The surface this binder covers is a row of short strands and their neighbouring loops on a receptor protein kinase-like protein from Trifolium. It mixes aromatic, aliphatic and acidic side chains, with a small helical segment to one side. The binder, a 76-residue minibinder, lays its second and third helices across it.

Target sequence: MNSVKYSFVSNFYGPEIWALFLLSWGVIVGTQSTTITSQQLQAEANAILNSGWWNTSDAHFTISNCCNWLDISCNDDGSITAIHFAHVFQYPREDSSIHFATLNLTAFRNLESLIVLGNRLRGTIPEEIGLLTKLTHLDLSGNSLLGEIPHSIRNLRRLEYLDISLNNIQGFIPSELGFLTKITTLSLSHNRLKALRHLF

Starting binder: SLLKRIKKLAEEAKNNLSPQEKKEIGLKALELYNEAIEKAENGDNSEETKEVKEEARELAVELFKEYIEFVKKQKK

The two are predicted to dock like this:
């Protein structure tokens, strides 16, 4: 009896019931895996489109495949690995501002690089930044961010580059930065931060 | 003046710069762009303000593009 792959099913079922479980198991597993991957890709696309960071009425920004957008990079599976947003590239500067909280960071499970340059990005650095555990490059320089550096920054164990300079970030530089052992570049300048004694 | 400041940044950008230095000069150029925009919104239609606006934008665009291209190459 081939129950090794079906260990979650009781042995009291007969051969015909095992055949039905095998068919259901194969369909469920295959469907769930495909559905989960499609759901992840849809969640990423929705986070981009609903953020208000991009003007989706512009012919340049179509909703069919954001992986072809100048600001977006994807891996071979179509998952977003980089957001490189420098609004100056695409539009004349306007007085409109974007808010960090409108980008749902929880959607980007494969994000490795987040660069938002000179966009009057408002709000705080959200605690959800710590969910981006594959992040190697975080650059939010030249924006209008406020609040404090979140303690969840400690979760970014792959981070090699951190630049949050030229913002209005305040409070203490968190000792949690000491957990970022792969950092090669760290810039916190031109903010309202206070140093702690043991930053390194 | 804004024009003198943007010309100085453009001269600095001619040096052999690291990608980080290019980004930093680009951010300074963007600051001058924002100042020129504010002057224009307050009614300053001088040729100097128009020139700063255009030159600062062009410099920031060039430098940010080079910086982002470098970052993308690091991933390949």
């Amino acid at each position: 009896m081939n129950s090794v792959k079906y260990s979650f099913v009781s042995n009291f079922y007969g051969p015909e019931i095992w055949a039905l479980f095998l068919l259901s198991w194969g369909v469920i597993v295959g469907t769930q895996s495909t559905t989960i991957t499609s759901q992840q890709l849809q969640a990423e696309a929705n986070a981009i489109l609903n953020s208000g960071w991009w003007n989706t009425s512009d012919a340049h920004f179509t909703i069919s495949n954001c992986c072809n957008w100048l600001d977006i990079s994807c891996n071979d599976d179509g998952s977003i690995t980089a957001i490189h947003f420098a609004h100056v590239f695409q539009y004349p500067r306007e007085d409109s501002s974007i808010h960090f909280a409108t980008l749902n960071l929880t959607a980007f499970r494969n994000l490795e690089s987040l660069i938002v340059l000179g966009n009057r990005l408002r709000g705080t650095i959200p605690e959800e930044i710590g969910l981006l555990t594959k992040l190697t490059h975080l650059d939010l320089s030249g924006n209008s961010l406020l609040g404090e550096i979140p303690h969840s920054i400690r979760n970014l164990r792959r981070l090699e580059y951190l630049d949050i300079s030229l913002n209005n970030i305040q409070g203490f530089i968190p000792s949690e930065l000491g957990f970022l052992t792969k950092i090669t570049t760290l810039s916190l300048s031109h903010n309202r931060l206070k140093a702690l004694r043991h930053l390194f | 003046s804004l024009l003198k400041r943007i010309k100085k940044l453009a001269e600095e950008a001619k040096n052999n710069l690291s990608p980080q230095e290019k980004k930093e000069i680009g951010l300074k150029a963007l600051e001058l762009y924002n100042e020129a925009i504010e002057k224009a919104e307050n009614g300053d239609n001088s040729e100097e303000t128009k020139e700063v606006k255009e030159e600062a934008r062009e410099l920031a665009v060039e430098l940010f593009k080079e910086y982002i291209e470098f970052v993308k190459k690091q991933k390949k």

All structures and outcomes here come from computer prediction, and none is measured in an experiment. Each step makes replacements in the reference, the best design so far, and is compared with it. Replaced residues always belong to the binder.

Problem 1. On helix 2, N34 hydrogen-bonds to target R93. On helix 3, R57 bonds to the backbone of target V88, and V71 rests on target I115 and H137. What does N34→Q/R57→L/V71→K do?

Solution. The modelled interaction gets much weaker, so the starting design remains the reference. Q34 only grazes target N119 and R120, L57 lies against target V88 and R93, and K71 keeps I115 but loses H137. The two forfeited hydrogen bonds and a charge beside a nonpolar side chain could all contribute.

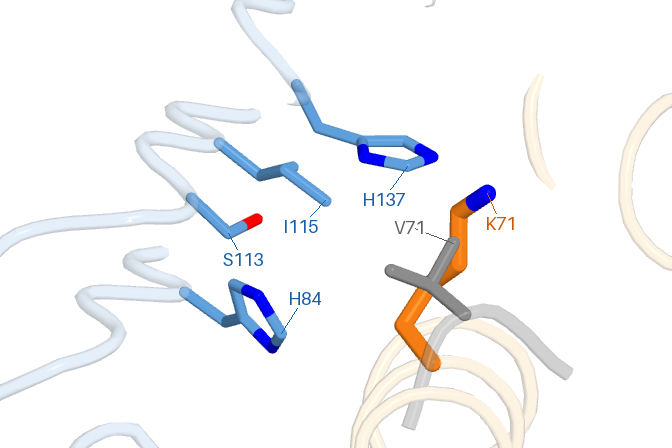
V71→K near target H84, I115 and H137, with the old side chain gray, the new one orange and target residues blue. The close-ups each come from a single predicted structure, whose polar contacts are dashed; the text counts only contacts that most of the models share.

Problem 2. Q20, on helix 2, hydrogen-bonds to target Y161 and D163, while F64, on helix 3, packs against target F89 and L117. How does Q20→E/F64→A fare?

Solution. It makes the modelled interaction far weaker and is discarded. The binder cannot be placed reliably, so its new contacts are unknown. Removing the ring may leave a hollow between two hydrophobic target residues, though the added acid could also matter.

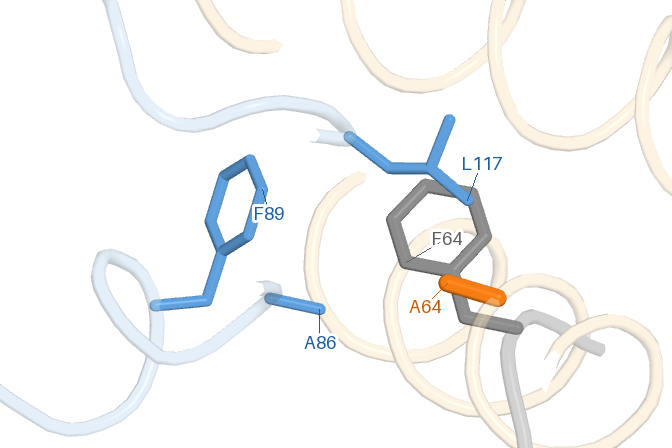
F64→A beside target A86, F89 and L117.

Problem 3. K23, on helix 2, forms salt bridges with target D139 and D163, hydrogen-bonds to S141 and Y161, and lies along L117. K75, at the end of helix 3, bonds to target T136. What follows from K23→N/K75→R?

Solution. The modelled interaction weakens sharply, no dependable pose emerges, and the reference stands. Arginine preserves the charge at 75, whereas asparagine is short and neutral, so the lost salt bridges are the likelier cause.

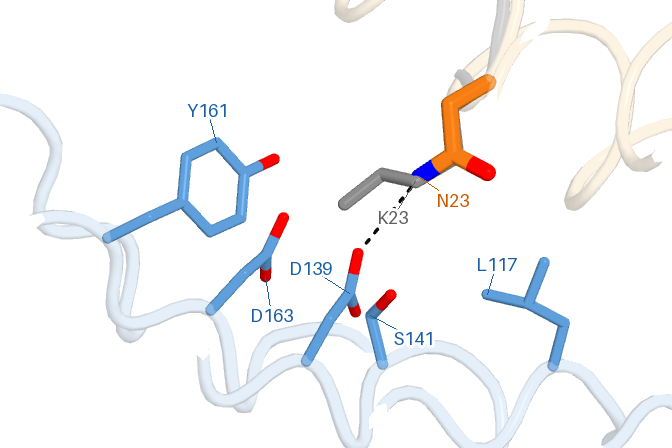
K23→N among target L117, D139, S141, Y161 and D163.

Problem 4. N34 still bonds to target R93, and R57 to the backbone of target V88. What happens with N34→W/R57→A?

Solution. The modelled interaction gets stronger, and this design becomes the reference. W34 packs against target R120 and A57 against target F89, although binder V61, F64 and K65 each give up a packing contact. Tryptophan's broad ring suits an arginine neighbour, and alanine may make room for F89, but the two effects cannot be separated.

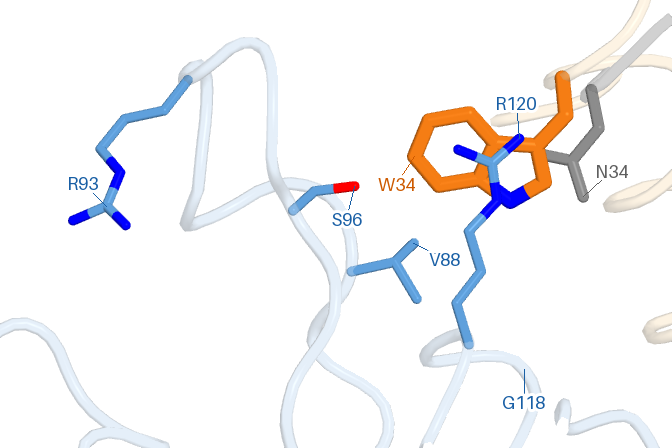
N34→W with target V88, R93, G118 and R120.

Problem 5. K23 holds the two target aspartates, and K75 now touches target E112 as well as T136. What is the effect of K23→P/K75→R?

Solution. A much weaker modelled interaction results, with no trustworthy placement, and the pair is dropped. Proline removes the charge and tends to disrupt a helix. Because K75→R again accompanies a change at 23, its own effect remains unknown.

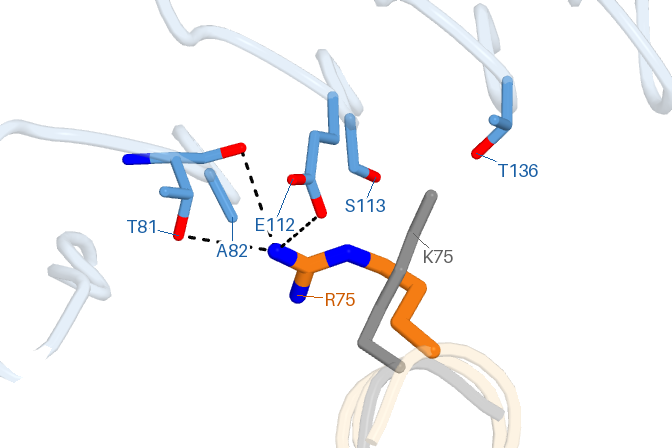
K75→R near target E112, S113 and T136.

Problem 6. Q20 leans on target Y161, next to the salt bridges from K23 to target D139 and D163. How does Q20→M/K23→Y compare?

Solution. The modelled interaction is far weaker, and the reference is kept. No pose is predicted with confidence. Tyrosine is long and can donate a hydrogen bond, but it cannot balance two negative charges, which probably outweighs any packing that methionine offers.

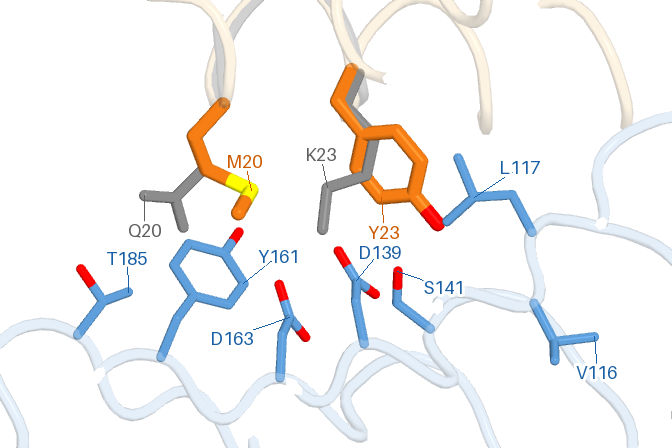
Q20→M/K23→Y, superimposed on the reference pose, with target L117, D139, Y161 and D163.

Problem 7. Q20 rests on target Y161, and L30, midway along helix 2, touches target V88, F89 and G118. What comes of Q20→E/L30→S?

Solution. The pair strengthens the modelled interaction and joins W34 and A57 in the new reference. E20 adds a hydrogen bond to Y161, and S30 keeps F89 and G118. Binder W34 gains contacts with target F89, N119 and the G118 backbone, perhaps because serine leaves it room, while a few contacts elsewhere lapse. Since glutamate at 20 is tolerated here, F64→A looks the likelier cause in step 2.

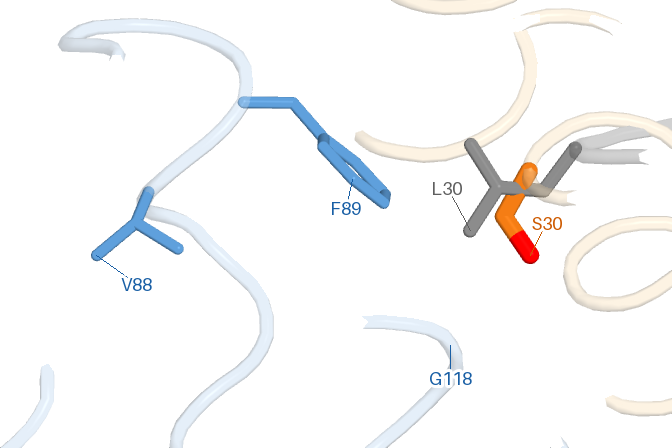
L30→S beside target V88, F89 and G118.

Problem 8. Along helix 3, A60 touches target F89, F64 spans target A86, F89 and L117, and K72 lies on target H84. What does A60→I/F64→T/K72→D do?

Solution. The modelled interaction becomes much weaker, so none is retained. I60 still meets F89, but T64 scarcely reaches L117 and D72 scarcely reaches H84. Both shorter side chains seem to leave previously covered surface bare.

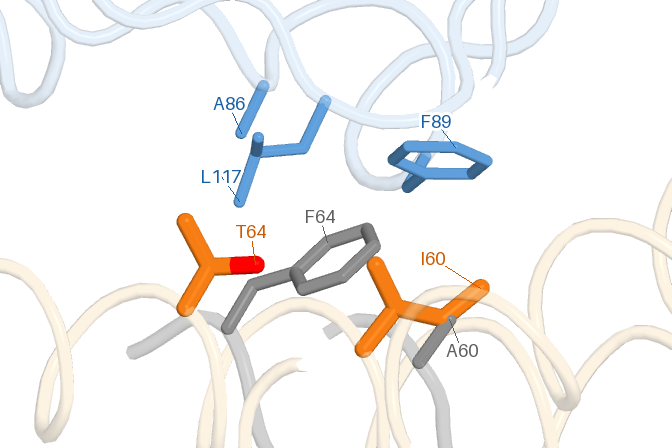
A60→I/F64→T facing target A86, F89 and L117.

Problem 9. N16 in a loop, E41 on helix 2 and K53 on helix 3 have no lasting contact with the target. What happens with N16→I/E41→K/K53→I?

Solution. The modelled interaction is essentially unchanged, and the reference stays. Neither isoleucine engages the target, and K41 merely brushes target E94 and S96. Lysine suits that acidic loop, but so light a touch apparently adds little.

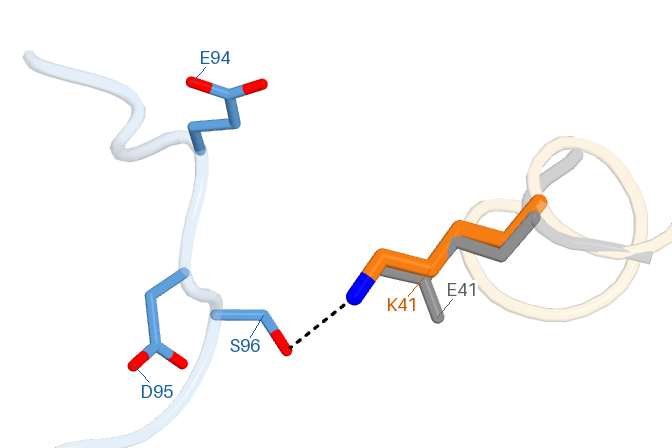
E41→K near target E94, D95 and S96.

Problem 10. Y33 packs on target F89, Y67 lies on target L117 and hydrogen-bonds to Y161, and I68 covers target H84 and I115. How does Y33→L/Y67→A/I68→L fare?

Solution. With these three, the modelled interaction gets far weaker and the pose becomes uncertain, so they are set aside. Y67→A is a natural suspect because it removes both a ring and a hydrogen-bonding group, but the step does not isolate it.

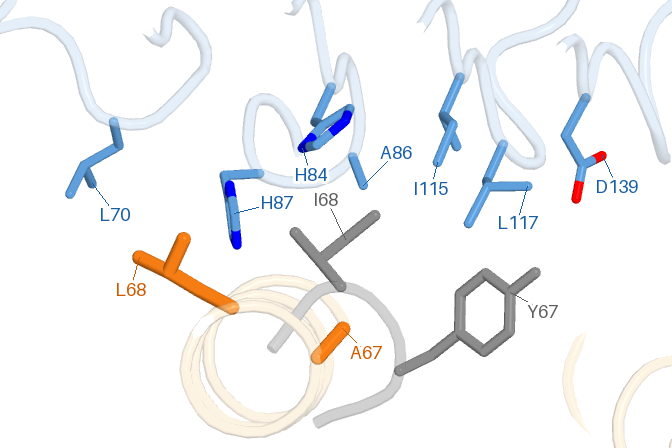
Y67→A/I68→L, superimposed on the reference pose, with target H84, I115, L117 and D139.

Problem 11. L27, on helix 2, sits against target L117 and S141. I68 touches target H84 and I115, and K72 also touches H84. What follows from L27→N/I68→Q/K72→L?

Solution. The reference stays, as the modelled interaction is much weaker. Without a reliable pose, the reason is a guess: two nonpolar contacts become amides at once, and asparagine is a poor partner for L117.

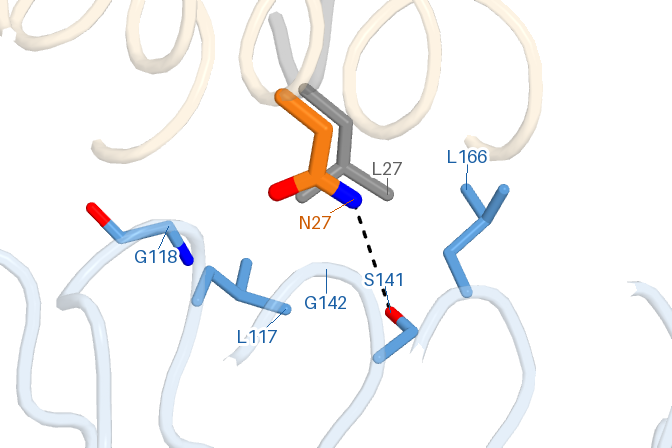
L27→N near target L117, S141 and L166.

Problem 12. A57 lightly touches target F89, K65 rests on target H87, and I68 covers target H84 and I115. What is the effect of A57→L/K65→S/I68→L?

Solution. The modelled interaction stays about level, and nothing is carried forward. L57 packs on F89, L68 keeps both of isoleucine's partners, and S65 leaves the interface. Binder A60 and K72 lose their contacts with target F89 and H84 respectively, so gains and losses may cancel.

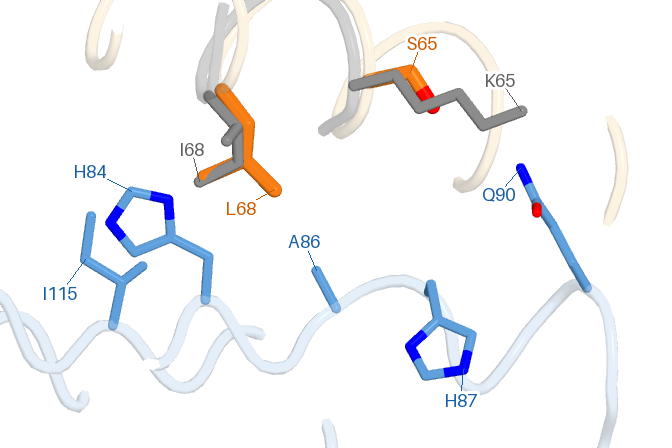
K65→S/I68→L with target H84, H87 and I115.

Problem 13. K23 pairs with target D139 and D163 and also touches Y161 and L117. E31, further along helix 2, has no steady partner. What does K23→Q/E31→D do?

Solution. It leaves the modelled interaction far weaker, without a credible pose, and is not kept. As E31 lies outside the contacts, suspicion falls on position 23. Glutamine offers hydrogen bonds and much of lysine's length, but no charge.

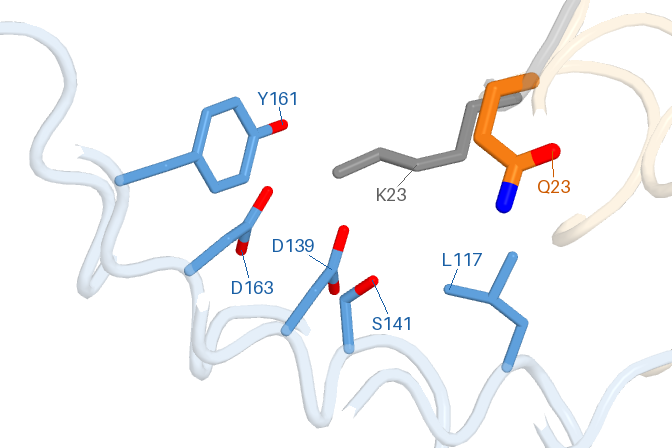
K23→Q, superimposed on the reference pose, with target D139, Y161 and D163.

Problem 14. K23 bridges the target's aspartate pair, while E38, on helix 2, forms a salt bridge with target R120. How does K23→S/E38→Q compare?

Solution. The modelled interaction weakens greatly, the binder's position is unresolved, and the reference holds. Both replacements remove charge pairing. Every substitute tried at 23 is uncharged and comes with this result, which points to the lysine, although it is never changed alone.

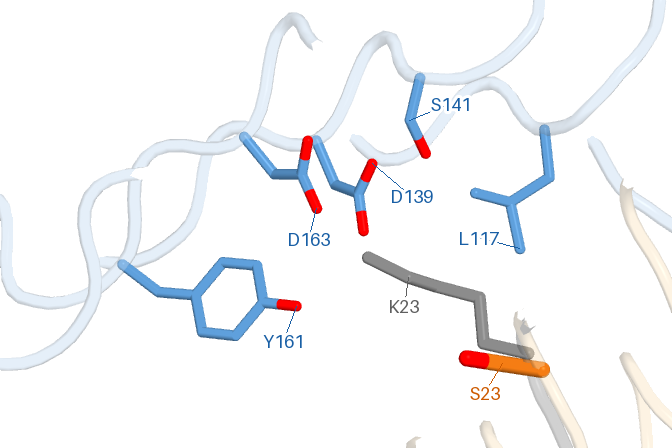
K23→S, superimposed on the reference pose, with target D139, Y161 and D163.

Problem 15. A57 grazes target F89, I68 packs on target H84 and I115, and V71 also meets I115. What comes of A57→M/I68→L/V71→I?

Solution. The modelled interaction gets weaker, though less drastically, and the set is dropped. M57 packs on F89 and L68 keeps its partners, but I71 only skims H84 and I115. Binder E20 also comes close to the like charge of target D163. Since L68 appears in step 12 without a net cost, the added bulk at 57 or 71 may shift the fit.

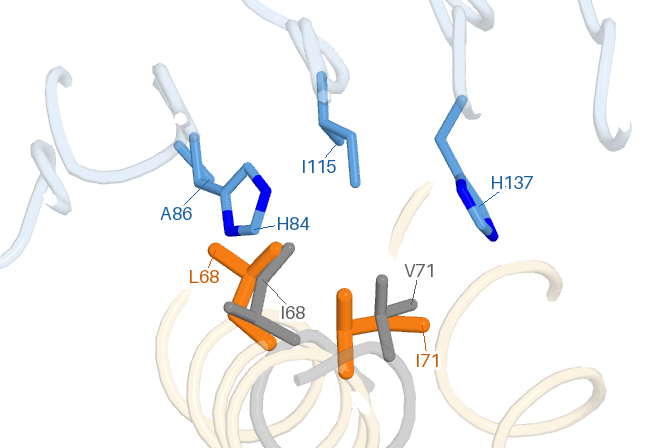
I68→L/V71→I near target H84, I115 and H137.

Problem 16. E38 pairs with target R120, and F64 spans target A86, F89 and L117. What happens with E38→D/F64→K?

Solution. There is no appreciable change in the modelled interaction, so the reference remains. D38 preserves the salt bridge. K64 lies along A86 and L117 and hydrogen-bonds to the L117 backbone, while binder E20 loses target Y161 and K23 loses L117. Lysine's long chain may stand in for the ring in a way that alanine and threonine cannot.

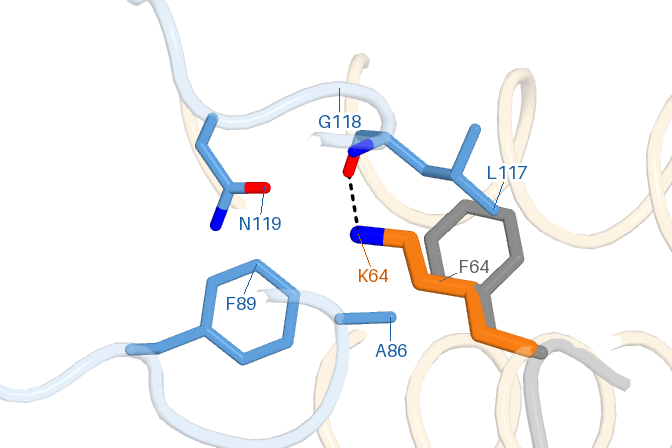
F64→K with target A86, F89, L117 and G118.

Problem 17. E41 and K53 make no steady contact, and I68 covers target H84 and I115. How does E41→K/K53→I/I68→S fare?

Solution. The modelled interaction grows stronger, and all three enter the reference. S68 hydrogen-bonds to H84, binder Y67 picks up I115, and K41 now packs on target E94 and bonds to its backbone. I53 still touches no target residue. The first two replacements bring no gain in step 9, alongside N16→I, which suggests that serine makes the difference, alone or together with K41.

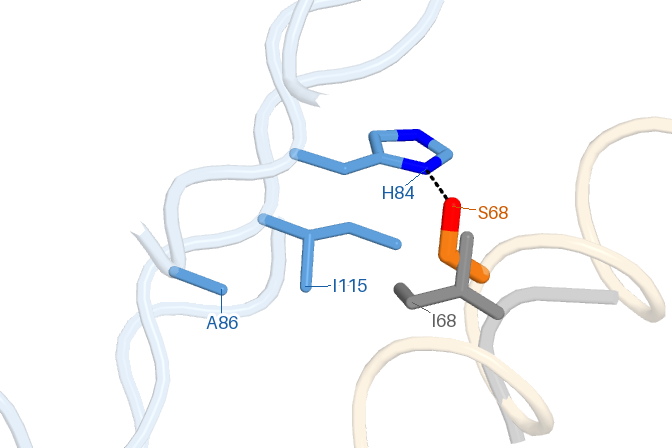
I68→S beside target H84, A86 and I115.

This last reference is the best design overall. It carries Q20→E/L30→S/N34→W/E41→K/K53→I/R57→A/I68→S, its pose is predicted with confidence, and its modelled interaction is far stronger than that of the starting binder.

Final binder: SLLKRIKKLAEEAKNNLSPEEKKEIGLKASELYWEAIEKAKNGDNSEETKEVIEEAAELAVELFKEYSEFVKKQKK

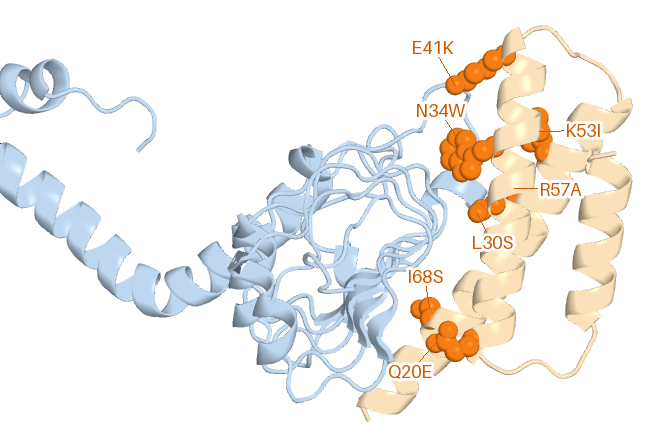
The final complex, with the target pale blue, the binder pale orange and side chains that differ from the start as orange spheres.

Above all, the predictions favor a long, positively charged side chain at binder position 23, facing target D139 and D163. Beside it, target L117 is covered by binder L27, F64 and Y67, and the tyrosine also hydrogen-bonds to target D139 and Y161. Position 64 appears to need reach more than aromaticity, since lysine is tolerated there.

Around target F89, the favored arrangement combines binder Y33 and V61 with small residues at 30, 57 and 60, while W34 covers target V88, N119 and R120. Toward the edges, the predictions favor hydrogen-bonding partners: binder E20 for target Y161, S68 for target H84 and K41 for the backbone of target E94.

The changes to avoid are an uncharged residue at 23, a short one at 64, loss of the packing from 27 or 67, and anything larger than valine at 71. Each is tested only alongside other replacements, so these cautions are inferences, best supported at position 23.